Refining a nanobody against Leptospira RsfS

The target is RsfS from Leptospira, a ribosomal silencing factor, from a family of proteins that keep the large and small ribosomal subunits apart. The site considered here combines aromatic and aliphatic side chains from strands and helices with loops bearing polar and charged groups.

Target sequence: MNPTHKQNPSTEDILRIIRDIMTDKKCEEVSILNLESVNSYLSYFVICTVNSAVQANAVAREVRKTLKEYKLSHKETDKTGTSATSGWTLLDFGEIIVHIMTPEKREYYNLDRLWRDAKRIEL

Starting nanobody sequence: QLQLVESGGGLVQAGGSLRLSCTASGSTDMMGWFRQGPGKEREFVAVINVGSRNTYYVDSVKGRFTISRDNAKNTLYLQMNSLKSEDTAVYYCAAFIFGGGGSEYWGKGTRVTVSS

Backbone model:
Amino acid sequence: MNPTHKQNPSTEDILRIIRDIMTDKKCEEVSILNLESVNSYLSYFVICTVNSAVQANAVAREVRKTLKEYKLSHKETDKTGTSATSGWTLLDFGEIIVHIMTPEKREYYNLDRLWRDAKRIEL
Amino acid sequence: QLQLVESGGGLVQAGGSLRLSCTASGSTDMMGWFRQGPGKEREFVAVINVGSRNTYYVDSVKGRFTISRDNAKNTLYLQMNSLKSEDTAVYYCAAFIFGGGGSEYWGKGTRVTVSS
């Protein structure tokens, strides 16, 4: 479960860790987008769909906790203004932005379509 | 703090057109229009990726509404054609910045009333 308990995990290692947390928390439609060819300061989106505020908070808490253990705690605070009650929770880990969205927000904002020029990553 | 100022709302007859504008005080990653009808929750109308200009619309406005942006003026537009009474709402401009911990900003709204 923690095969990469190293002090210097790769970006791919971190993306796998986030994907695994989302899977463990039963998130749907997990997508990883590589933005390097289309954005100058962000490298990755990791996007999942959740069906409740409780699920959203559980995912967000576990992602923050786990990445802090790998010294990836360079985060701007996850403001409650985009809290799970709004249906879109965003976590900023520098080059990686995690999007935790309800089905309604996922469909109408449709980040996959808006960033369709980004490369989809299969891990 | 990013400021968003909407304009262009008003009273219009069904079948008519209006163009909403929203000027942002700084750079954004994604912008959009949302609306709230009387006694209803705020709903999505349209969004645009500021960099690529890719767009996405709610089905009920496809073919009637067009979202666009003048990058030089930092101004977002919503061209609303073939207006219907169900389009009556306060229209809000929204902007999203993904870096810096994520931020969403909302304008104060502009009222659109479509009379039959």

Residues are numbered sequentially along each chain, without an antibody numbering scheme. All structures and outcomes here are computational predictions about the interface, and none is measured.

In the starting design, the binder's Met30 lies against the target's Trp88, Tyr109, Leu114 and Trp115. The binder's Asn49 and Asn54 hydrogen bond to the target's backbone at Leu114, while its stretch from Phe96 to Gly101 reaches the target's strands. Each trial alters the best design so far, initially this one.

Trial 1 puts isoleucine in place of Gly99 and threonine in place of Glu104. Should these substitutions be adopted, the target is predicted to be held more weakly. The backbone of Gly99 originally hydrogen bonds to the target's Tyr41, while Glu104 has no consistent partner. The variant cannot be placed reliably on the target, so the cause stays open.

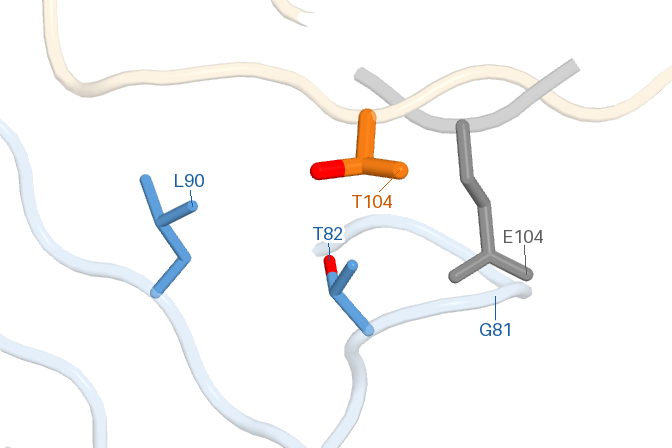
Threonine in place of Glu104 near the target's Gly81, Thr82 and Leu90, with the old side chain gray, the new one orange and target residues blue. These views use one predicted model apiece and draw its polar contacts as dashes; only those that persist from model to model count as bonds in the text.

Trial 2 has valine in place of Phe96. This variant's modelled grip is looser than before. Phe96 rests against the target's Trp88 and Tyr109. The new arrangement is uncertain, but a short, branched valine probably cannot span those rings as phenylalanine does.

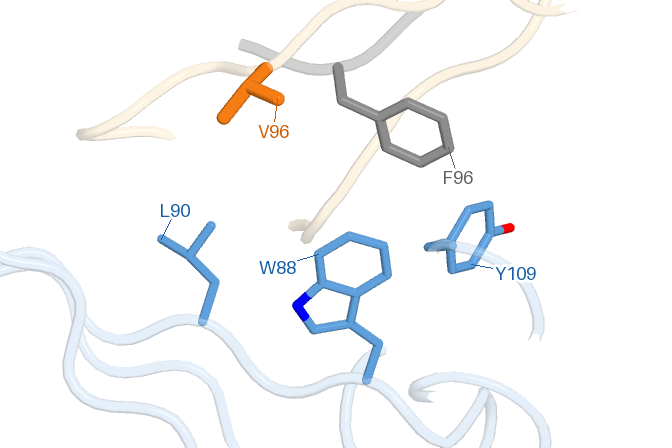
Valine in place of Phe96, beside the target's Trp88, Leu90 and Tyr109.

With methionine in place of Phe98, the trial 3 variant looks in prediction like a worse binder than the best design so far. Phe98 sits among the target's Leu42, Phe45, Trp88, Leu90, His99 and Trp115. No dependable structure emerges for the variant, though a flexible methionine may fill this largely hydrophobic pocket less well than a flat ring.

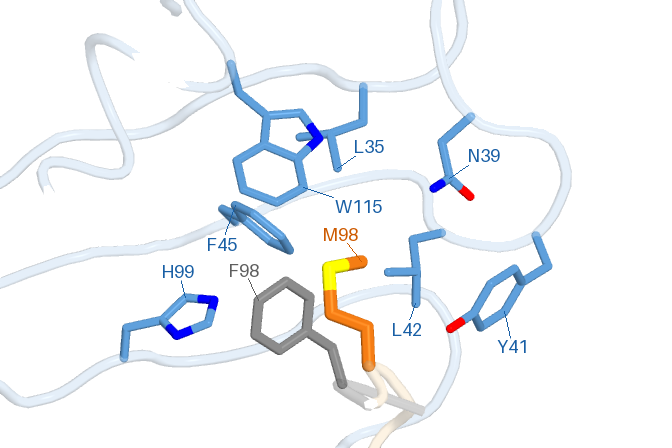
Methionine in place of Phe98, overlaid on the earlier pose among the target's Leu42, Phe45, His99 and Trp115.

Trial 4 combines leucine in place of Phe96 with lysine in place of Phe98. Were the binder to take on both, the expected result would be a loss of binding. Both original rings touch the target's Trp88, and where their replacements settle is unclear. Burying lysine's charge could be costly, but its effect cannot be separated from leucine's.

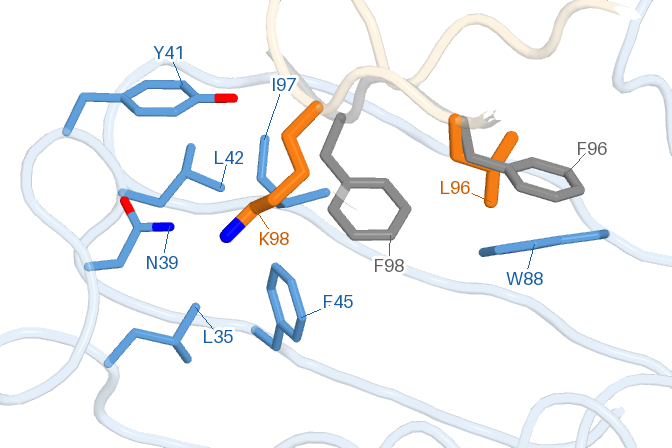
Leucine in place of Phe96 and lysine in place of Phe98, overlaid on the earlier pose near the target's Leu42, Phe45 and Trp88.

For trial 5, with phenylalanine in place of Asn49 and methionine in place of Gly102, we'd expect weaker binding than for the best design so far. Asn49 touches the target's Leu114 and Trp115, while Gly102 only grazes its Lys79 and Leu90. The variant's position is unresolved. Phenylalanine's side chain cannot reproduce asparagine's hydrogen bond to the target backbone, which may contribute.

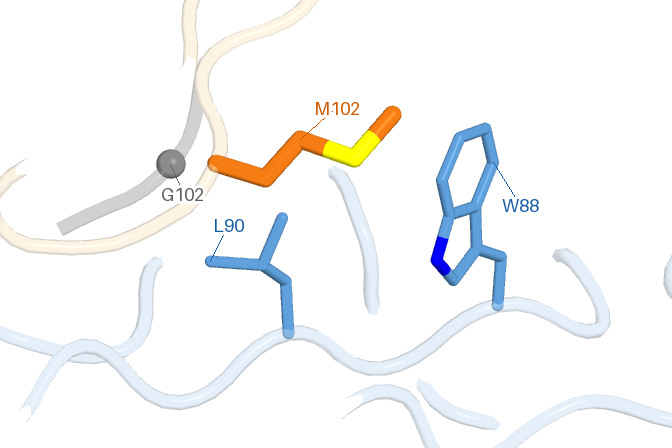
Methionine in place of Gly102, overlaid on the earlier pose beside the target's Trp88 and Leu90.

Trial 6 pairs methionine in place of Gly102 with glutamine in place of Glu104. The predicted interaction with the target suffers. Neither original residue makes firm contact, and the variant has no trustworthy placement, so the contacts do not explain this result.

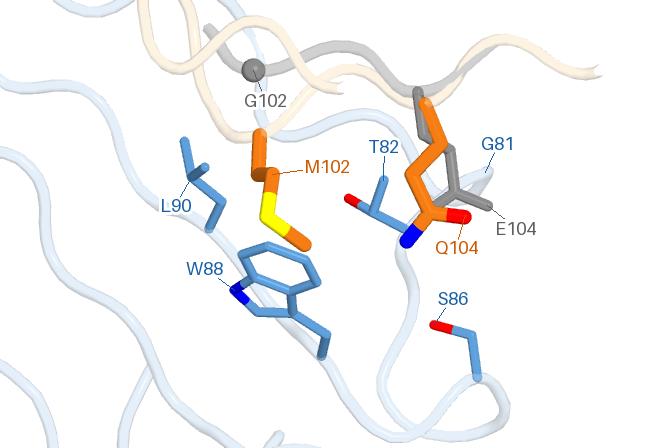
Methionine in place of Gly102 and glutamine in place of Glu104, overlaid on the earlier pose near the target's Thr82, Trp88 and Leu90.

Trial 7 puts asparagine in place of Gly101. Should it be adopted, we'd expect the target to be held more weakly. Gly101 hydrogen bonds through its backbone to the target's Asp92. The new geometry is uncertain, but glycine permits unusually tight turns, and a side chain might disturb the one that presents this bond.

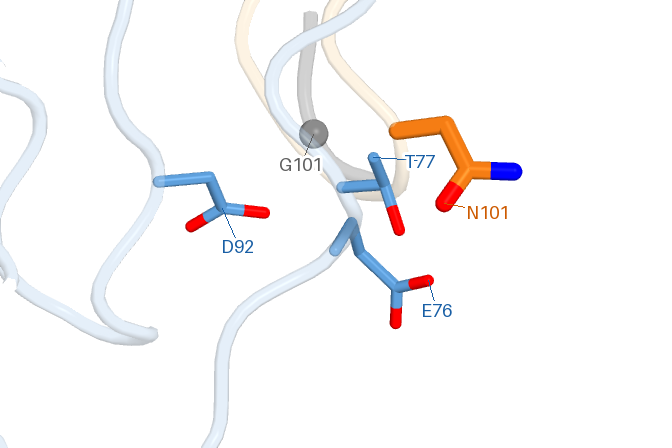
Asparagine in place of Gly101, overlaid on the earlier pose near the target's Glu76, Thr77 and Asp92.

Trial 8, still made from the starting design, has arginine in place of Gly99. Its predicted grip is far tighter than before. Where glycine offers a backbone hydrogen bond to the target's Tyr41, arginine lies against the target's Leu42 and forms a salt bridge with its Asp92. A long, partly nonpolar side chain with a positive tip plausibly suits this boundary between hydrophobic and acidic surface. Elsewhere, the binder's Glu104 gains contact with the target's Thr85 and Tyr109, while Asn49 loses its packing against the target's Leu114. This becomes the best design so far, and Arg99 is carried forward.

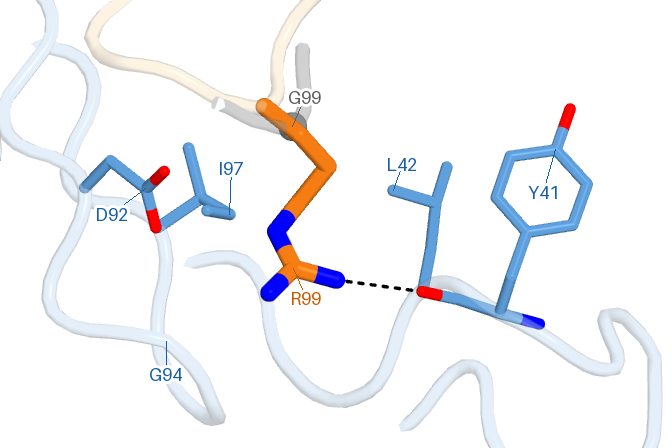
Arginine in place of Gly99, among the target's Tyr41, Leu42, Asp92, Gly94 and Ile97.

With valine in place of Glu104, the trial 9 variant looks, as modelled, like a far worse binder than the best design so far. In that design, Glu104 touches the target's Thr85 and hydrogen bonds to that residue's backbone and to the target's Tyr109. Valine's side chain cannot make such bonds, a likely cost, although the variant cannot be positioned with confidence.

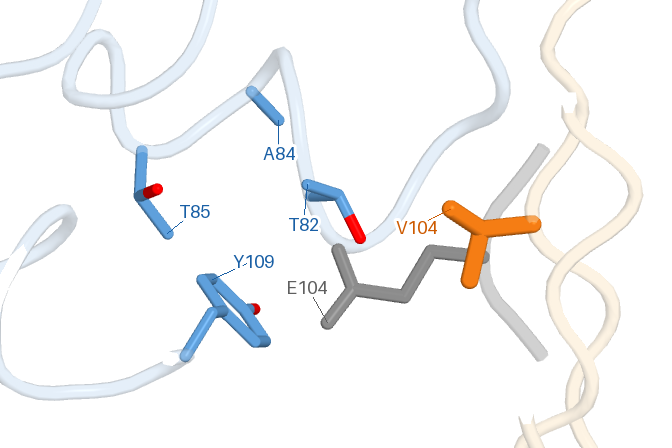
Valine in place of Glu104, near the target's Thr82, Ala84, Thr85 and Tyr109.

Trial 10 brings serine in place of Asn54 and isoleucine in place of Phe98. Were the binder to take these on, the computed result would be a loss of binding. Serine still touches the target's Leu114 but lacks asparagine's hydrogen bonds to its Leu114, Arg116 and Asp117. Isoleucine keeps the target's Phe45 and Trp115 as neighbours, trading its Trp88, Leu90 and His99 for Leu42 and Ile97. Either change could be responsible.

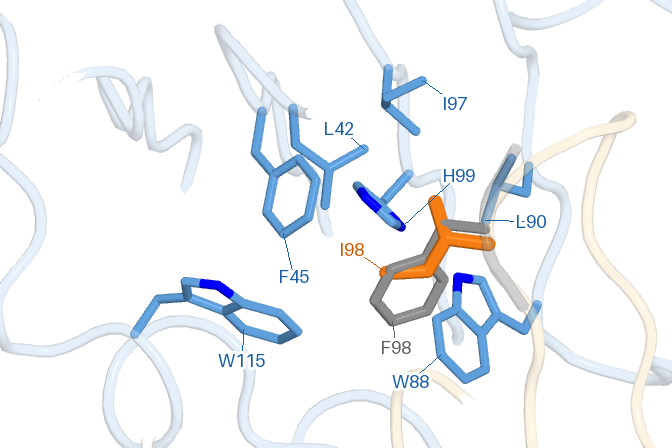
Isoleucine in place of Phe98, among the target's Leu42, Phe45, Trp88, Ile97 and Trp115.

For trial 11, with alanine in place of Gly102, we'd expect binding to be weaker than that of the best design so far. Glycine only brushes the target's Thr77 and Leu90, whereas alanine settles against that leucine and makes a backbone hydrogen bond with the target's Asp78. Other contacts shift in both directions: the binder's Tyr56 changes partners, Asn54 loses its bond to the target's Asp117, and Glu104 trades a bond to the target's Tyr109 for one to its Thr85. These rearrangements may outweigh the local gain, so it pays to inspect the whole interface.

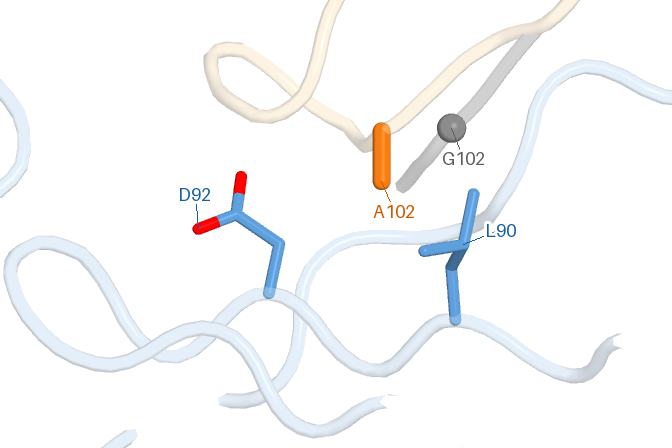
Alanine in place of Gly102, beside the target's Leu90 and Asp92.

Trial 12 puts tyrosine in place of Met30 and leucine in place of Asn49. The modelled interaction suffers greatly. Tyrosine touches the target's Leu111 and Leu114 but gives up methionine's contacts with its Trp88, Tyr109 and Trp115. Leucine lies against the target's Leu114 and Trp115 without asparagine's hydrogen bond to the backbone. A poorly fitting ring, the missing bond or both may be at fault, and a new bond from the binder's Ser103 to the target's Asp78 does not appear to compensate.

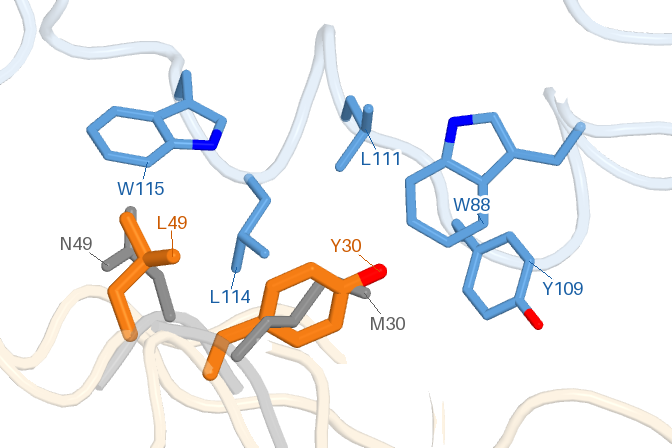
Tyrosine in place of Met30 and leucine in place of Asn49, near the target's Trp88, Tyr109, Leu111, Leu114 and Trp115.

Trial 13 has serine in place of Asn54 and isoleucine in place of Phe96. Should both be adopted, the target is predicted to be held more weakly. Serine again lacks asparagine's hydrogen bonds, while isoleucine retains contact with the target's Trp88 and Tyr109. Among other shifts, the binder's Glu104 gains a salt bridge to the target's Lys105 and stops packing against its Thr85. The lost bonds may matter, as may the smaller side chain at position 96.

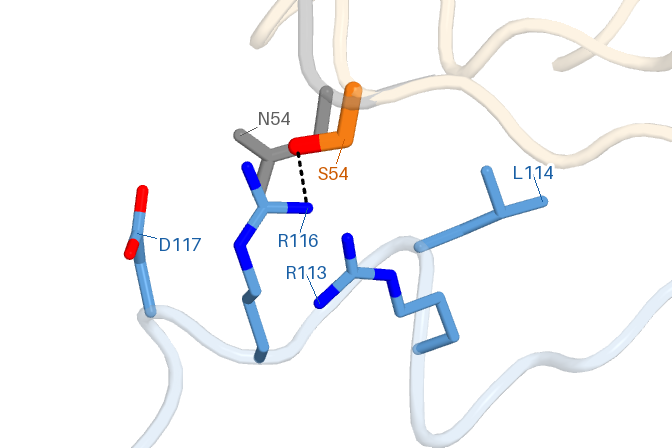
Serine in place of Asn54, beside the target's Arg113, Leu114, Arg116 and Asp117.

Trial 14 couples serine in place of Asn54 with lysine in place of Ser103. The variant's computed grip is looser than before. Serine at 54 now only skims the target's Leu114 and Asp117. Position 103, previously without a stable partner, makes just glancing contact with the target's Lys79 and Thr80, which seems little return for asparagine's hydrogen bonds.

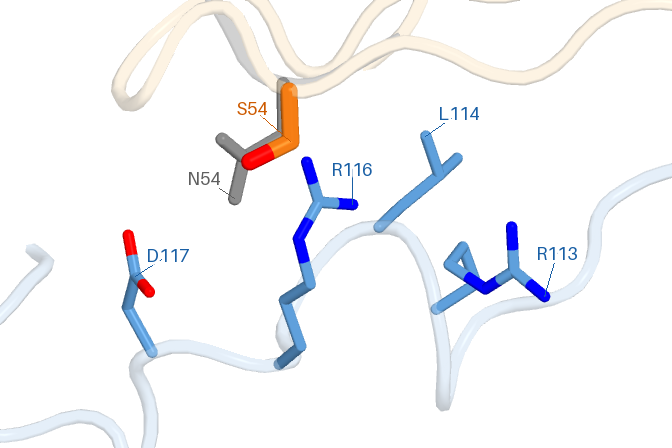
Serine in place of Asn54, with the target's Arg113, Leu114, Arg116 and Asp117.

With leucine in place of Phe96 and glutamine in place of Ser103, the trial 15 variant looks in prediction like a worse binder than the best design so far. Leucine still meets the target's Trp88 and Tyr109, and glutamine newly reaches its Asp78, but the binder's Glu104 loses its packing against the target's Thr85. Valine, isoleucine and leucine at 96 all appear in poorer variants, suggesting that the ring matters, though only valine is tested alone.

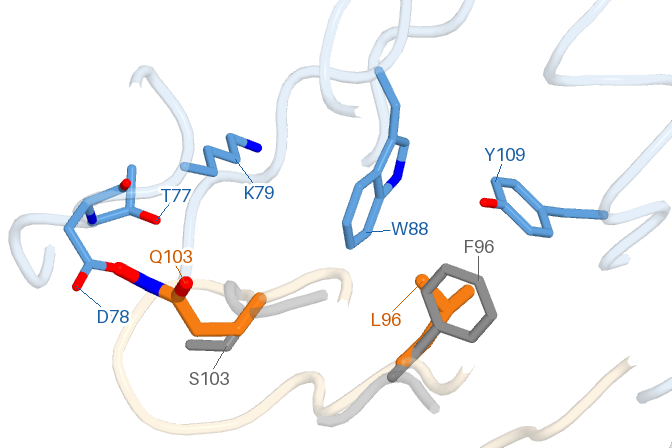
Leucine in place of Phe96 and glutamine in place of Ser103, near the target's Asp78, Trp88 and Tyr109.

Trial 16 joins serine in place of Asn54 with leucine in place of Gly102. Were the binder to take on both, the predicted result would be essentially no change in binding. Of asparagine's contacts, serine keeps only the hydrogen bond to the target's Asp117. Leucine rests on the target's Trp88 and Leu90, where glycine offers almost nothing. A gain there may offset a loss at 54, but neither substitution is carried forward from this trial.

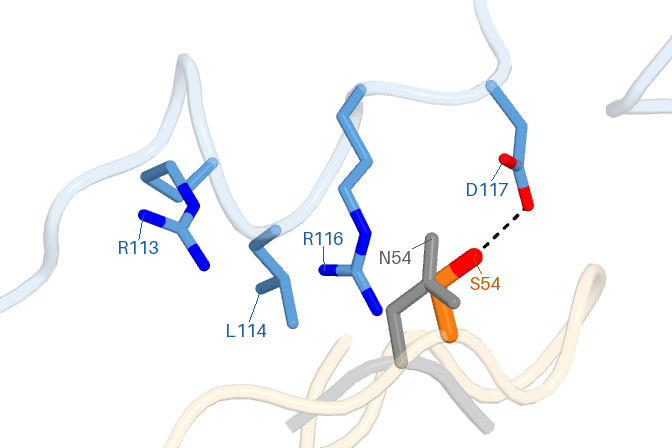
Serine in place of Asn54, near the target's Arg113, Leu114, Arg116 and Asp117.

For trial 17, with glutamine in place of Gly51 and leucine in place of Gly102, we'd expect stronger binding than for the best design so far. Gly51 has no regular partner, whereas glutamine touches and hydrogen bonds to the target's Asn39. Leucine covers the target's Thr85, Trp88 and Leu90, and its backbone bonds to the target's Thr77. The binder's Arg99 also gains a bond to the target's Gly94 backbone, while Glu104 exchanges its bond to the target's Tyr109 for one to its Thr85. Amide pairing and hydrophobic cover could both help, but neither substitution is isolated. Both are kept.

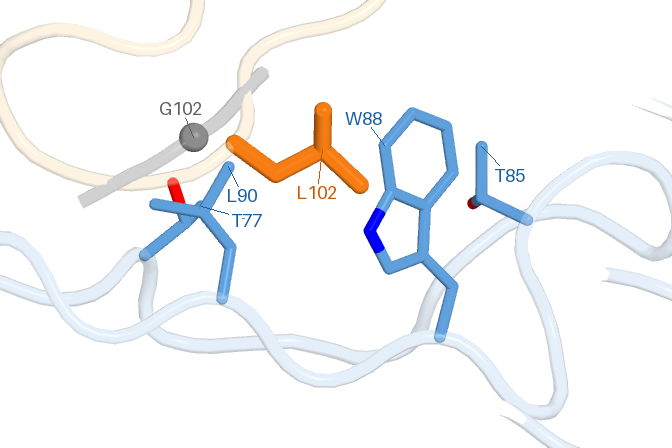
Leucine in place of Gly102, beside the target's Thr77, Thr85, Trp88 and Leu90.

The best design overall therefore has glutamine in place of Gly51, arginine in place of Gly99 and leucine in place of Gly102. It is predicted to bind far better than the start, with moderate confidence in its modelled interface.

Final sequence: QLQLVESGGGLVQAGGSLRLSCTASGSTDMMGWFRQGPGKEREFVAVINVQSRNTYYVDSVKGRFTISRDNAKNTLYLQMNSLKSEDTAVYYCAAFIFRGGLSEYWGKGTRVTVSS

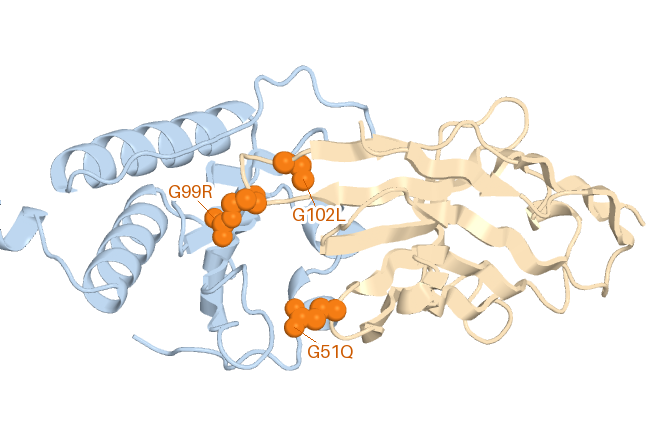
The whole final complex, with the target pale blue, the binder pale orange, and the binder's Gln51, Arg99 and Leu102 side chains as orange spheres.

The predictions favor a binder that covers the target's hydrophobic surface around Trp88, Leu90, Tyr109 and Trp115 with aromatic rings at binder positions 96 and 98, probably supported by a flexible methionine at 30. The clearest gain comes from arginine at 99, a long, positive side chain facing the target's Asp92. Leucine at 102 and glutamine at 51 are favored as a pair.

Around that core, the predictions favor glycine at 101, a hydrogen-bonding glutamate at 104 and, on the evidence of paired substitutions, asparagines at 49 and 54 to meet the target's backbone at Leu114. They argue against nonaromatic replacements for either ring, valine at 104, and giving up the asparagines' hydrogen bonds. Nor does every nonpolar side chain suit position 102, since alanine alone and methionine in combination both give weaker predicted binding.